Designing a minibinder against ClpS

The binder covers a mostly helical patch of ClpS, the ATP-dependent Clp protease adapter protein, where exposed hydrophobic side chains lie among acidic ones. It has 75 residues and meets this surface mainly with its second and third helices. Every structure and every effect on binding described here is a computer model's estimate, presumably reasonable but not measured.

Target sequence: MGAAGRESEGAVVSEKKKQTKRPSMYKVLLHNDDYTTMDFVVMVLETIFQKSVEEATLIMLNVHEQGRGVAGIYPRDVAETKVIMVSDLARKNEYPLRCSFEKT

Starting binder sequence: SREDYIKFFKEALKKPLSFEEIKELIEMIYEIKEEMKKAFKDIEQSEEDKEFDRFLSEVFKKLLKRLLENFSFSQ

Backbone model:
């Protein structure tokens, strides 16, 4: 039970003695800044996070109001990939949008 | 009912709306659309349901337009 379990202390175990543990879930966060446009944030949420335009707008408003917002919740590998995709897309469009992930 | 929501949104759009009111109306539209997705996961939508979905999308577009026109977001 190799690589998947090294992400969570006590979660990766032989299945014979310990309960099977589901993968740890990570929330992916977008961070507010003064330069990234609202339209770009919504587009990121629609394309990378597959949100409807309505939900993407609500998340974007939450990022604006609270300083950060949850774009989605995923297993670690998917969360890491989402962060990379956001970073790459933002830099290609010359925006400083920051994206991070953390364990729920 | 659909008819109650149509009346409600039409009346809401007749007046100026604060930032918080626009946000609340968008939240309502999102929630209604999510409930419709659940209701129609295994069932084909009627023409009345499709028309209501289109109505909600048009209300959303108007709310988004007001949001972008009336509130500054970047400096």
């Amino acid at each position: 039970m190799g690589a998947a379990g090294r992400e969570s202390e006590g979660a990766v175990v032989s299945e014979k003695k310990k309960q099977t543990k589901r993968p740890s879930m990570y929330k992916v966060l977008l961070h507010n800044d003064d330069y990234t446009t609202m339209d770009f944030v919504v587009m990121v949420l629609e394309t990378i996070f597959q949100k409807s335009v309505e939900e993407a707008t609500l998340i974007m408003l939450n990022v604006h109001e609270q300083g950060r917002g949850v774009a989605g919740i995923y297993p670690r590998d998917v969360a890491e990939t989402k962060v990379i995709m956001v970073s790459d897309l933002a830099r290609k469009n010359e925006y400083p949008l920051r994206c991070s992930f953390e364990k729920t | 009912s659909r008819e109650d929501y149509i009346k409600f949104f039409k009346e809401a759009l007749k007046k100026p709306l604060s930032f918080e009111e626009i946000k609340e109306l968008i939240e309502m539209i999102y929630e209604i659309k999510e409930e419709m997705k659940k209701a129609f996961k295994d069932i084909e939508q009627s023409e009345e349901d499709k028309e209501f979905d289109r109505f909600l999308s048009e209300v959303f577009k108007k709310l988004l337009k007001r949001l972008l026109e009336n509130f500054s977001f970047s400096q």

Each step mutates the template, meaning the best design so far, and is compared with it.

Step 1. What does L64F, in the binder's third helix, do to the starting design?

Result: Predicted binding is much stronger. Leu64 only grazes the target's Thr57, whereas Phe64 rests against both Thr57 and Val42. The larger ring probably fills nonpolar space that leucine leaves open. This design becomes the template.

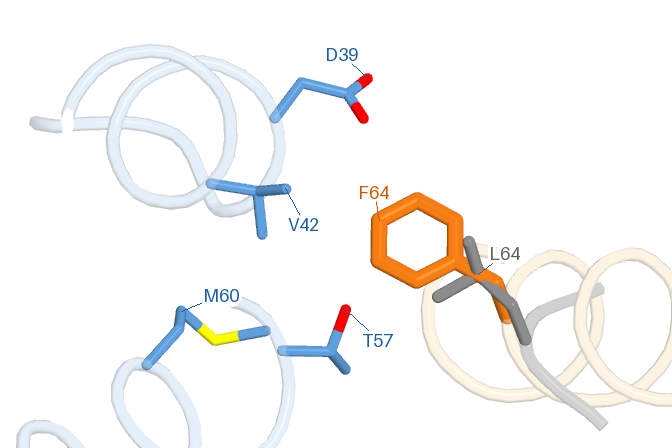
L64F beside target Asp39, Val42, Thr57 and Met60, with the old side chain gray, the new one orange and target residues blue. These views use one predicted model apiece and draw its polar contacts as dashes; the text goes by what most predictions agree on, which may be fewer bonds.

Step 2. How do I26L and K33M, both in the second helix, fare together?

Result: Predicted affinity is far lower, and both are dropped. Ile26 sits against the target's Leu58, while Leu26 only brushes Thr57, Leu58 and Leu61. Met33 still touches target Glu54 but cannot form lysine's salt bridge. Elsewhere, binder Phe60 loses Val53, while binder Leu67 and Phe73 gain Met38 and Thr37, respectively. Either mutation could be responsible.

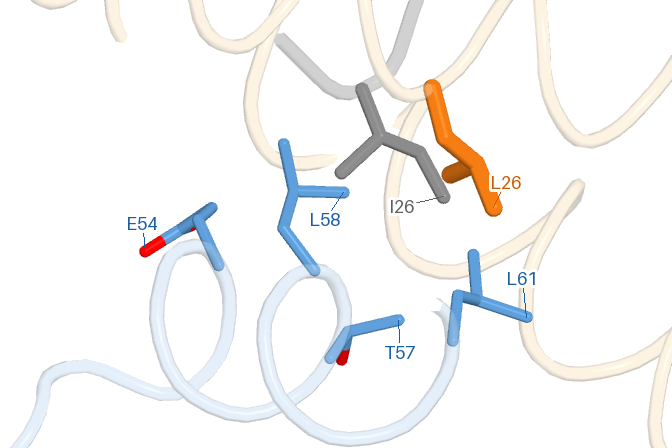
I26L with target Glu54, Thr57, Leu58 and Leu61.

Step 3. What happens when F19R puts a positive charge in the second helix?

Result: Predicted binding is about the same. Phe19 lies against the target's Leu61 and Glu65. Arg19 keeps Leu61 and trades the Glu65 contact for a hydrogen bond to His64, while binder Lys23 gains one to target Asn62. The gains and losses seem to balance, and the template keeps Phe19.

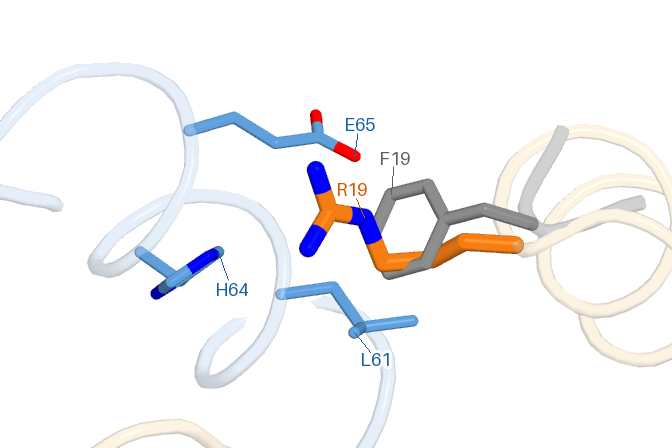
F19R with target Leu61, His64 and Glu65.

Step 4. What comes of pairing F60L with L67A in the third helix?

Result: The pair makes predicted binding much weaker and is discarded. In the template, Phe60 covers the target's Val53, Glu54 and Thr57, and Leu67 meets Leu61. The variant cannot be placed reliably on the target, so its contacts are unknown. Shrinking both side chains may remove too much hydrophobic surface.

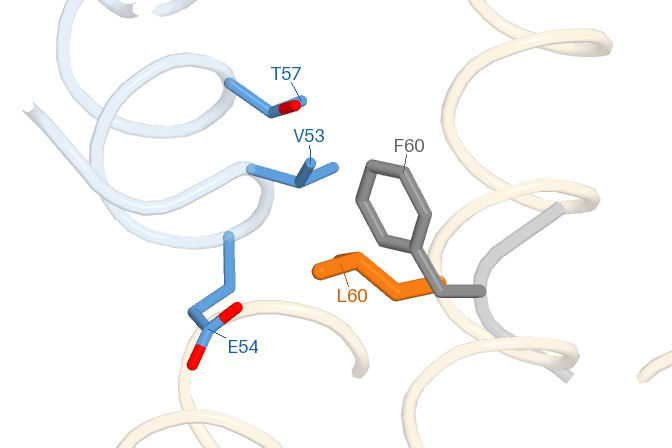
F60L with target Val53, Glu54 and Thr57.

Step 5. How does the binder respond to K33A?

Result: Predicted affinity falls sharply, so Lys33 stays. The lysine lies along the target's Glu54 and forms a salt bridge with it, whereas alanine makes no lasting contact with the target. With only this position changed, the loss suggests that lysine's reach, charge or both matter here.

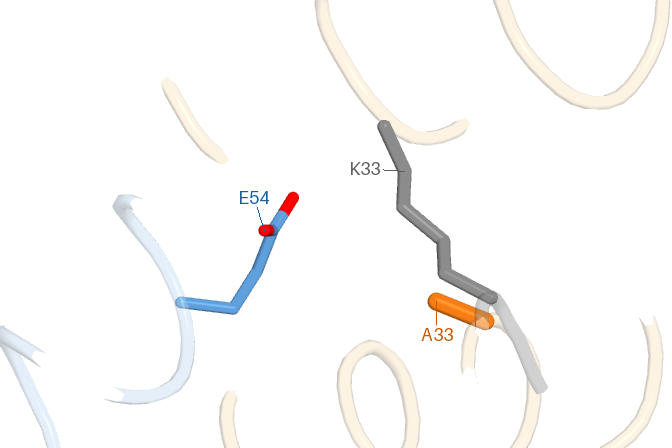
K33A with target Glu54.

Step 6. And what about K33Q, a neutral polar side chain at the same position?

Result: Predicted binding is weaker, though the loss is smaller than with alanine. Gln33 still leans on the target's Glu54, with a hydrogen bond in place of the salt bridge, and binder Leu67 picks up Met38. A neutral partner appears to replace the charged one only in part. The template is unchanged.

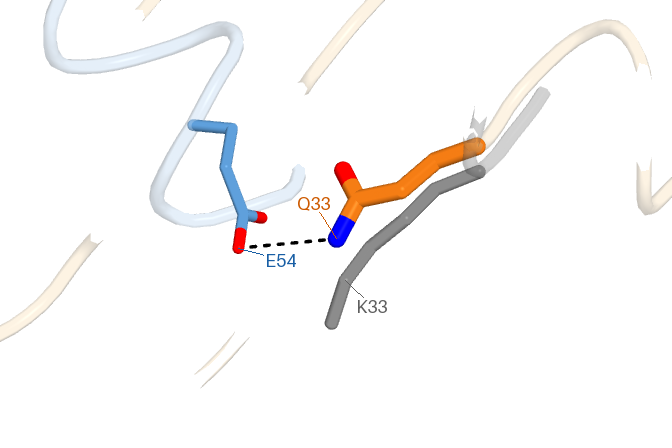
K33Q with target Glu54.

Step 7. What is the effect of L68R in the third helix?

Result: Predicted affinity holds roughly steady. Leu68 rests on the target's Met38, while Arg68 instead forms a salt bridge with neighboring Asp39. A hydrophobic contact and a charge pair seem to be worth about the same here. The mutation is not carried forward.

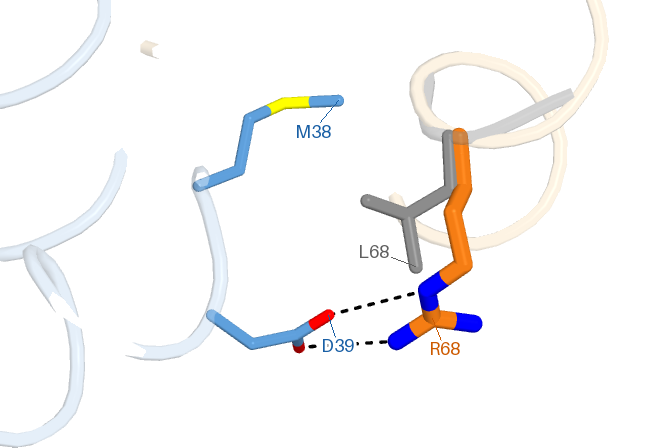
L68R with target Met38 and Asp39.

Step 8. Where does I29N, in the second helix, leave the design?

Result: It has much weaker predicted binding and is set aside. Ile29 only skims the target's Glu54, and Asn29 has no consistent target contact. So small a change hardly explains the outcome. Isoleucine may help hold the binder's helices together, a job for which polar asparagine, a poor helix former, is ill suited.

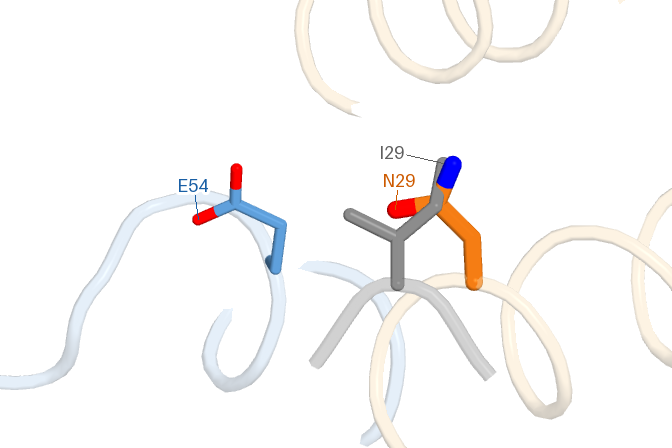
I29N with target Glu54.

Step 9. What follows from combining F19T and F60I?

Result: Predicted affinity is far below the template's, and neither is kept. Phe19 had met the target's Leu61 and Glu65, and Phe60 its Val53, Glu54 and Thr57. The model finds no dependable arrangement for the new complex. Smaller, beta-branched side chains may cover these areas poorly or strain the helices, but their effects cannot be separated.

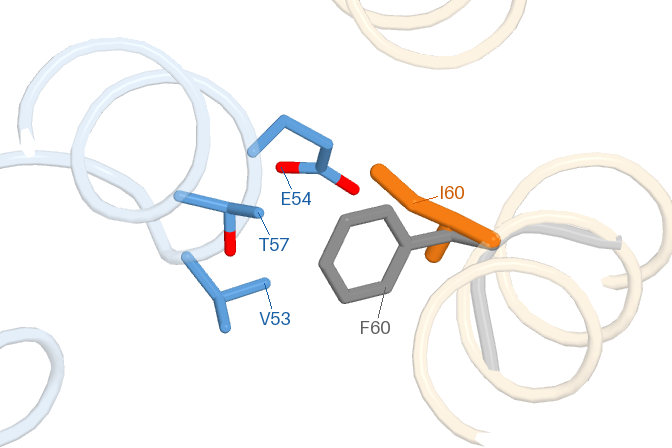
F60I with target Val53, Glu54 and Thr57, the variant laid onto the earlier design's pose.

Step 10. How does I26S do alongside F73Y, in the binder's closing loop?

Result: Binding is predicted to be much weaker, so the template stands. Ser26 retains only a faint touch on the target's Leu58, where isoleucine sat firmly. Phe73 contacts target Met38 and His64, but Tyr73 meets Thr37 instead, and binder Leu67 gains Met38. Lost hydrophobic contact at either mutated site could account for the decline.

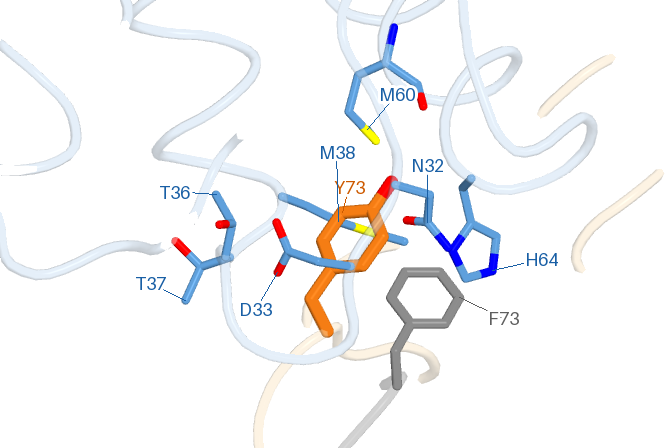
F73Y with nearby target residues, including Thr37, Met38, Met60 and His64.

Step 11. What does K23L change in the second helix?

Result: It lowers predicted affinity greatly and is dropped. Lys23 lies against the target's Leu61 and Glu65 and forms a salt bridge with the latter. Leu23 makes only glancing contact with Leu58 and Leu61. Lysine probably suits this spot because its carbon chain covers a leucine while its charged tip reaches an acid.

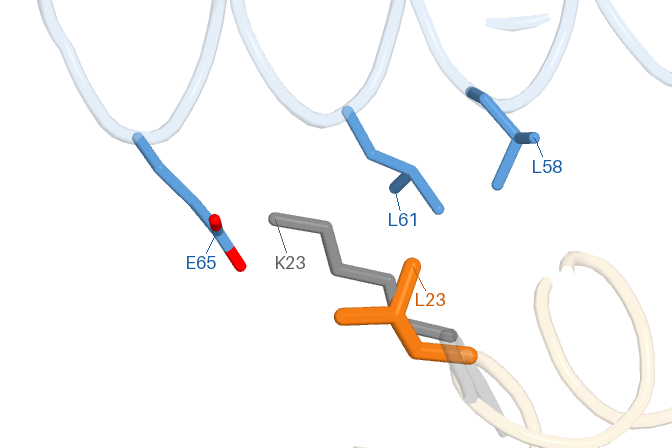
K23L with target Leu58, Leu61 and Glu65.

Step 12. What does F60L do on its own?

Result: Predicted binding is much weaker, and Phe60 is retained. Leu60 keeps the target's Val53 and Glu54 but loses Thr57. New contacts from binder Ile26 to Thr57 and binder Phe64 to Met38 do not make up for the change. The broad ring seems to fit better, and its removal could be enough to explain the decline in step 4.

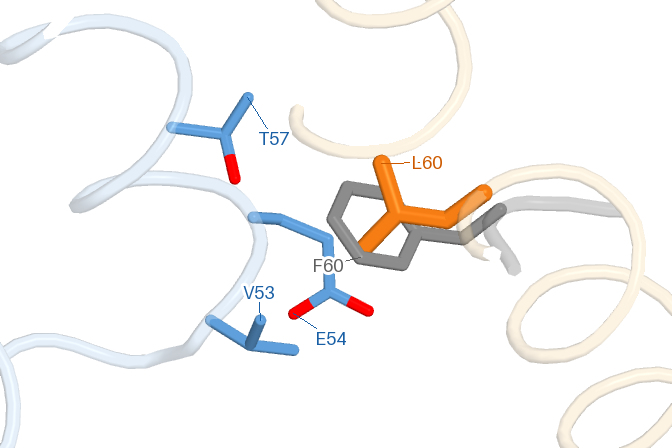
F60L with target Val53, Glu54 and Thr57.

Step 13. How does Y30W, a larger ring in the second helix, compare?

Result: There is little change in predicted affinity. Tyr30 and Trp30 both lie across the target's Glu54, Glu55 and Leu58. Either aromatic side chain apparently covers this area adequately, and the extra bulk finds no new partner. The template keeps tyrosine.

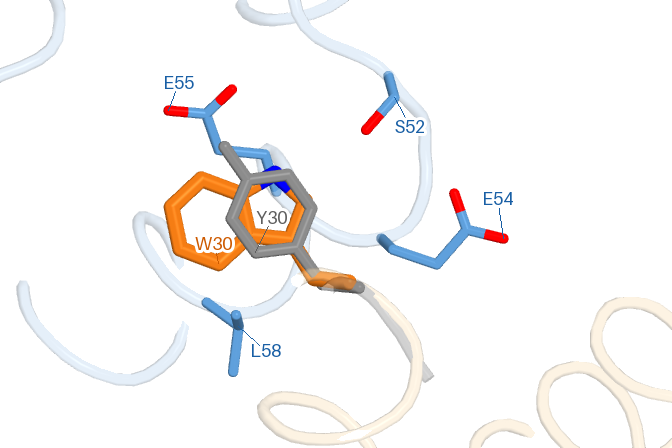
Y30W with target Ser52, Glu54, Glu55 and Leu58.

Step 14. What if K33E reverses the charge at binder position 33?

Result: Predicted binding weakens greatly, and Lys33 remains. The salt bridge to the target's Glu54 gives way to two negative charges close together, which probably repel. Taken with alanine and glutamine, this points to a positive charge as the best partner for Glu54.

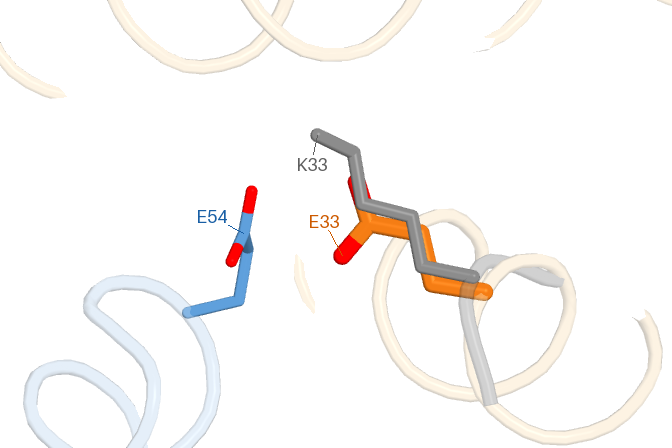
K33E with target Glu54.

Step 15. What do two histidines, I29H and F73H, bring?

Result: They give a far lower predicted affinity and are not adopted. His29 presses on the target's Glu54, which Ile29 only skimmed, but binder Lys33 loses its contact and salt bridge with that residue. His73 gives up phenylalanine's contacts with target Met38 and His64. Binder Leu68 also loses Met38, while binder Ile26 gains Thr57. With losses at both ends of the interface, neither mutation can be singled out.

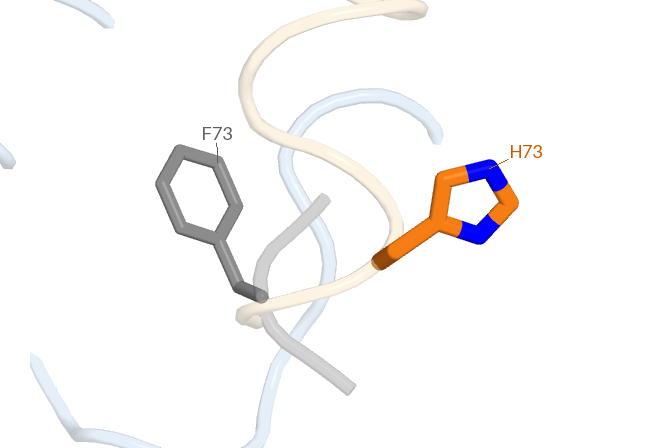
F73H, with the old binder laid onto the new pose and no target residue close enough to be drawn.

Step 16. What happens with R2Q in the first helix and F19Y in the second?

Result: Predicted binding is stronger, and this design becomes the template. Neither Arg2 nor Gln2 makes sustained contact with the target. Tyr19 preserves phenylalanine's contacts with target Leu61 and Glu65 and adds a hydrogen bond to Glu65. That bond is a plausible source of the gain, but an indirect effect of R2Q cannot be excluded.

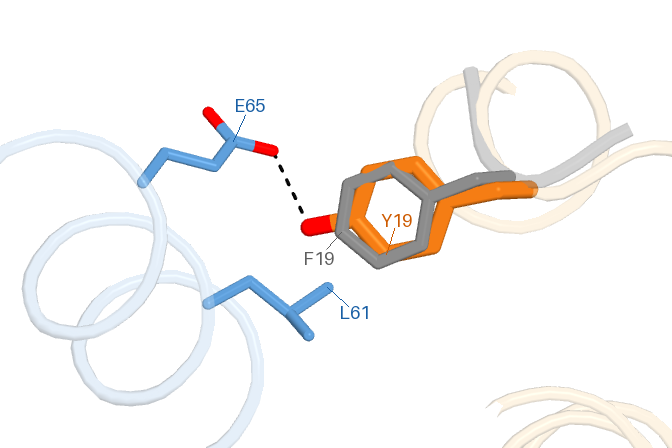
F19Y with target Leu61 and Glu65.

Step 17. How do Y19K and I26W act on this template?

Result: Predicted affinity drops steeply, and both are discarded. They replace Tyr19, with its hold on the target's Leu61 and Glu65, and Ile26, which rests on Leu58. The variant's position on the target is too uncertain to assign contacts. Tryptophan may crowd the interface, and since arginine was tolerated at 19, a positive charge alone is a less likely cause. Neither mutation is tested separately.

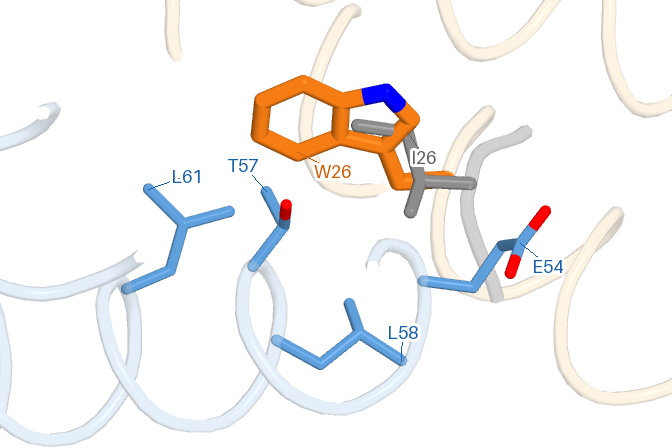
I26W with target Glu54, Thr57, Leu58 and Leu61.

The best design overall comes from step 16 and carries R2Q, F19Y and L64F. Its predicted binding is much stronger than the starting design's, and its interface is modelled with confidence.

Final binder sequence: SQEDYIKFFKEALKKPLSYEEIKELIEMIYEIKEEMKKAFKDIEQSEEDKEFDRFLSEVFKKLFKRLLENFSFSQ

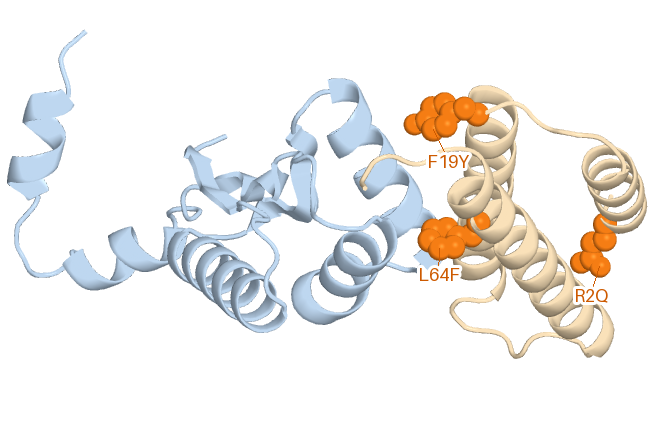
The whole final complex, with the target pale blue, the binder pale orange and the side chains that differ from the start as orange spheres.

So what does ClpS want from a binder? The predictions favor aromatic bulk around the target's Thr57, with binder Phe60 also covering Val53 and Glu54, and binder Phe64 reaching Val42. They also favor positive charges facing the acids, with binder Lys33 paired to Glu54 and Lys23 to Glu65. At binder position 19, the best design has a tyrosine that covers Leu61 and hydrogen bonds to Glu65.

Binder Ile26, Leu67 and Phe73 add hydrophobic contact with the target's Leu58, Leu61 and Met38, though they were only ever mutated alongside another position. There is some latitude, without predicted gain, for arginine at binder position 19 or 68 and tryptophan at 30. The predictions argue against leucine at 23, 60 or 64, a neutral or acidic side chain at 33, and asparagine in place of Ile29, even though that residue has little contact with the target.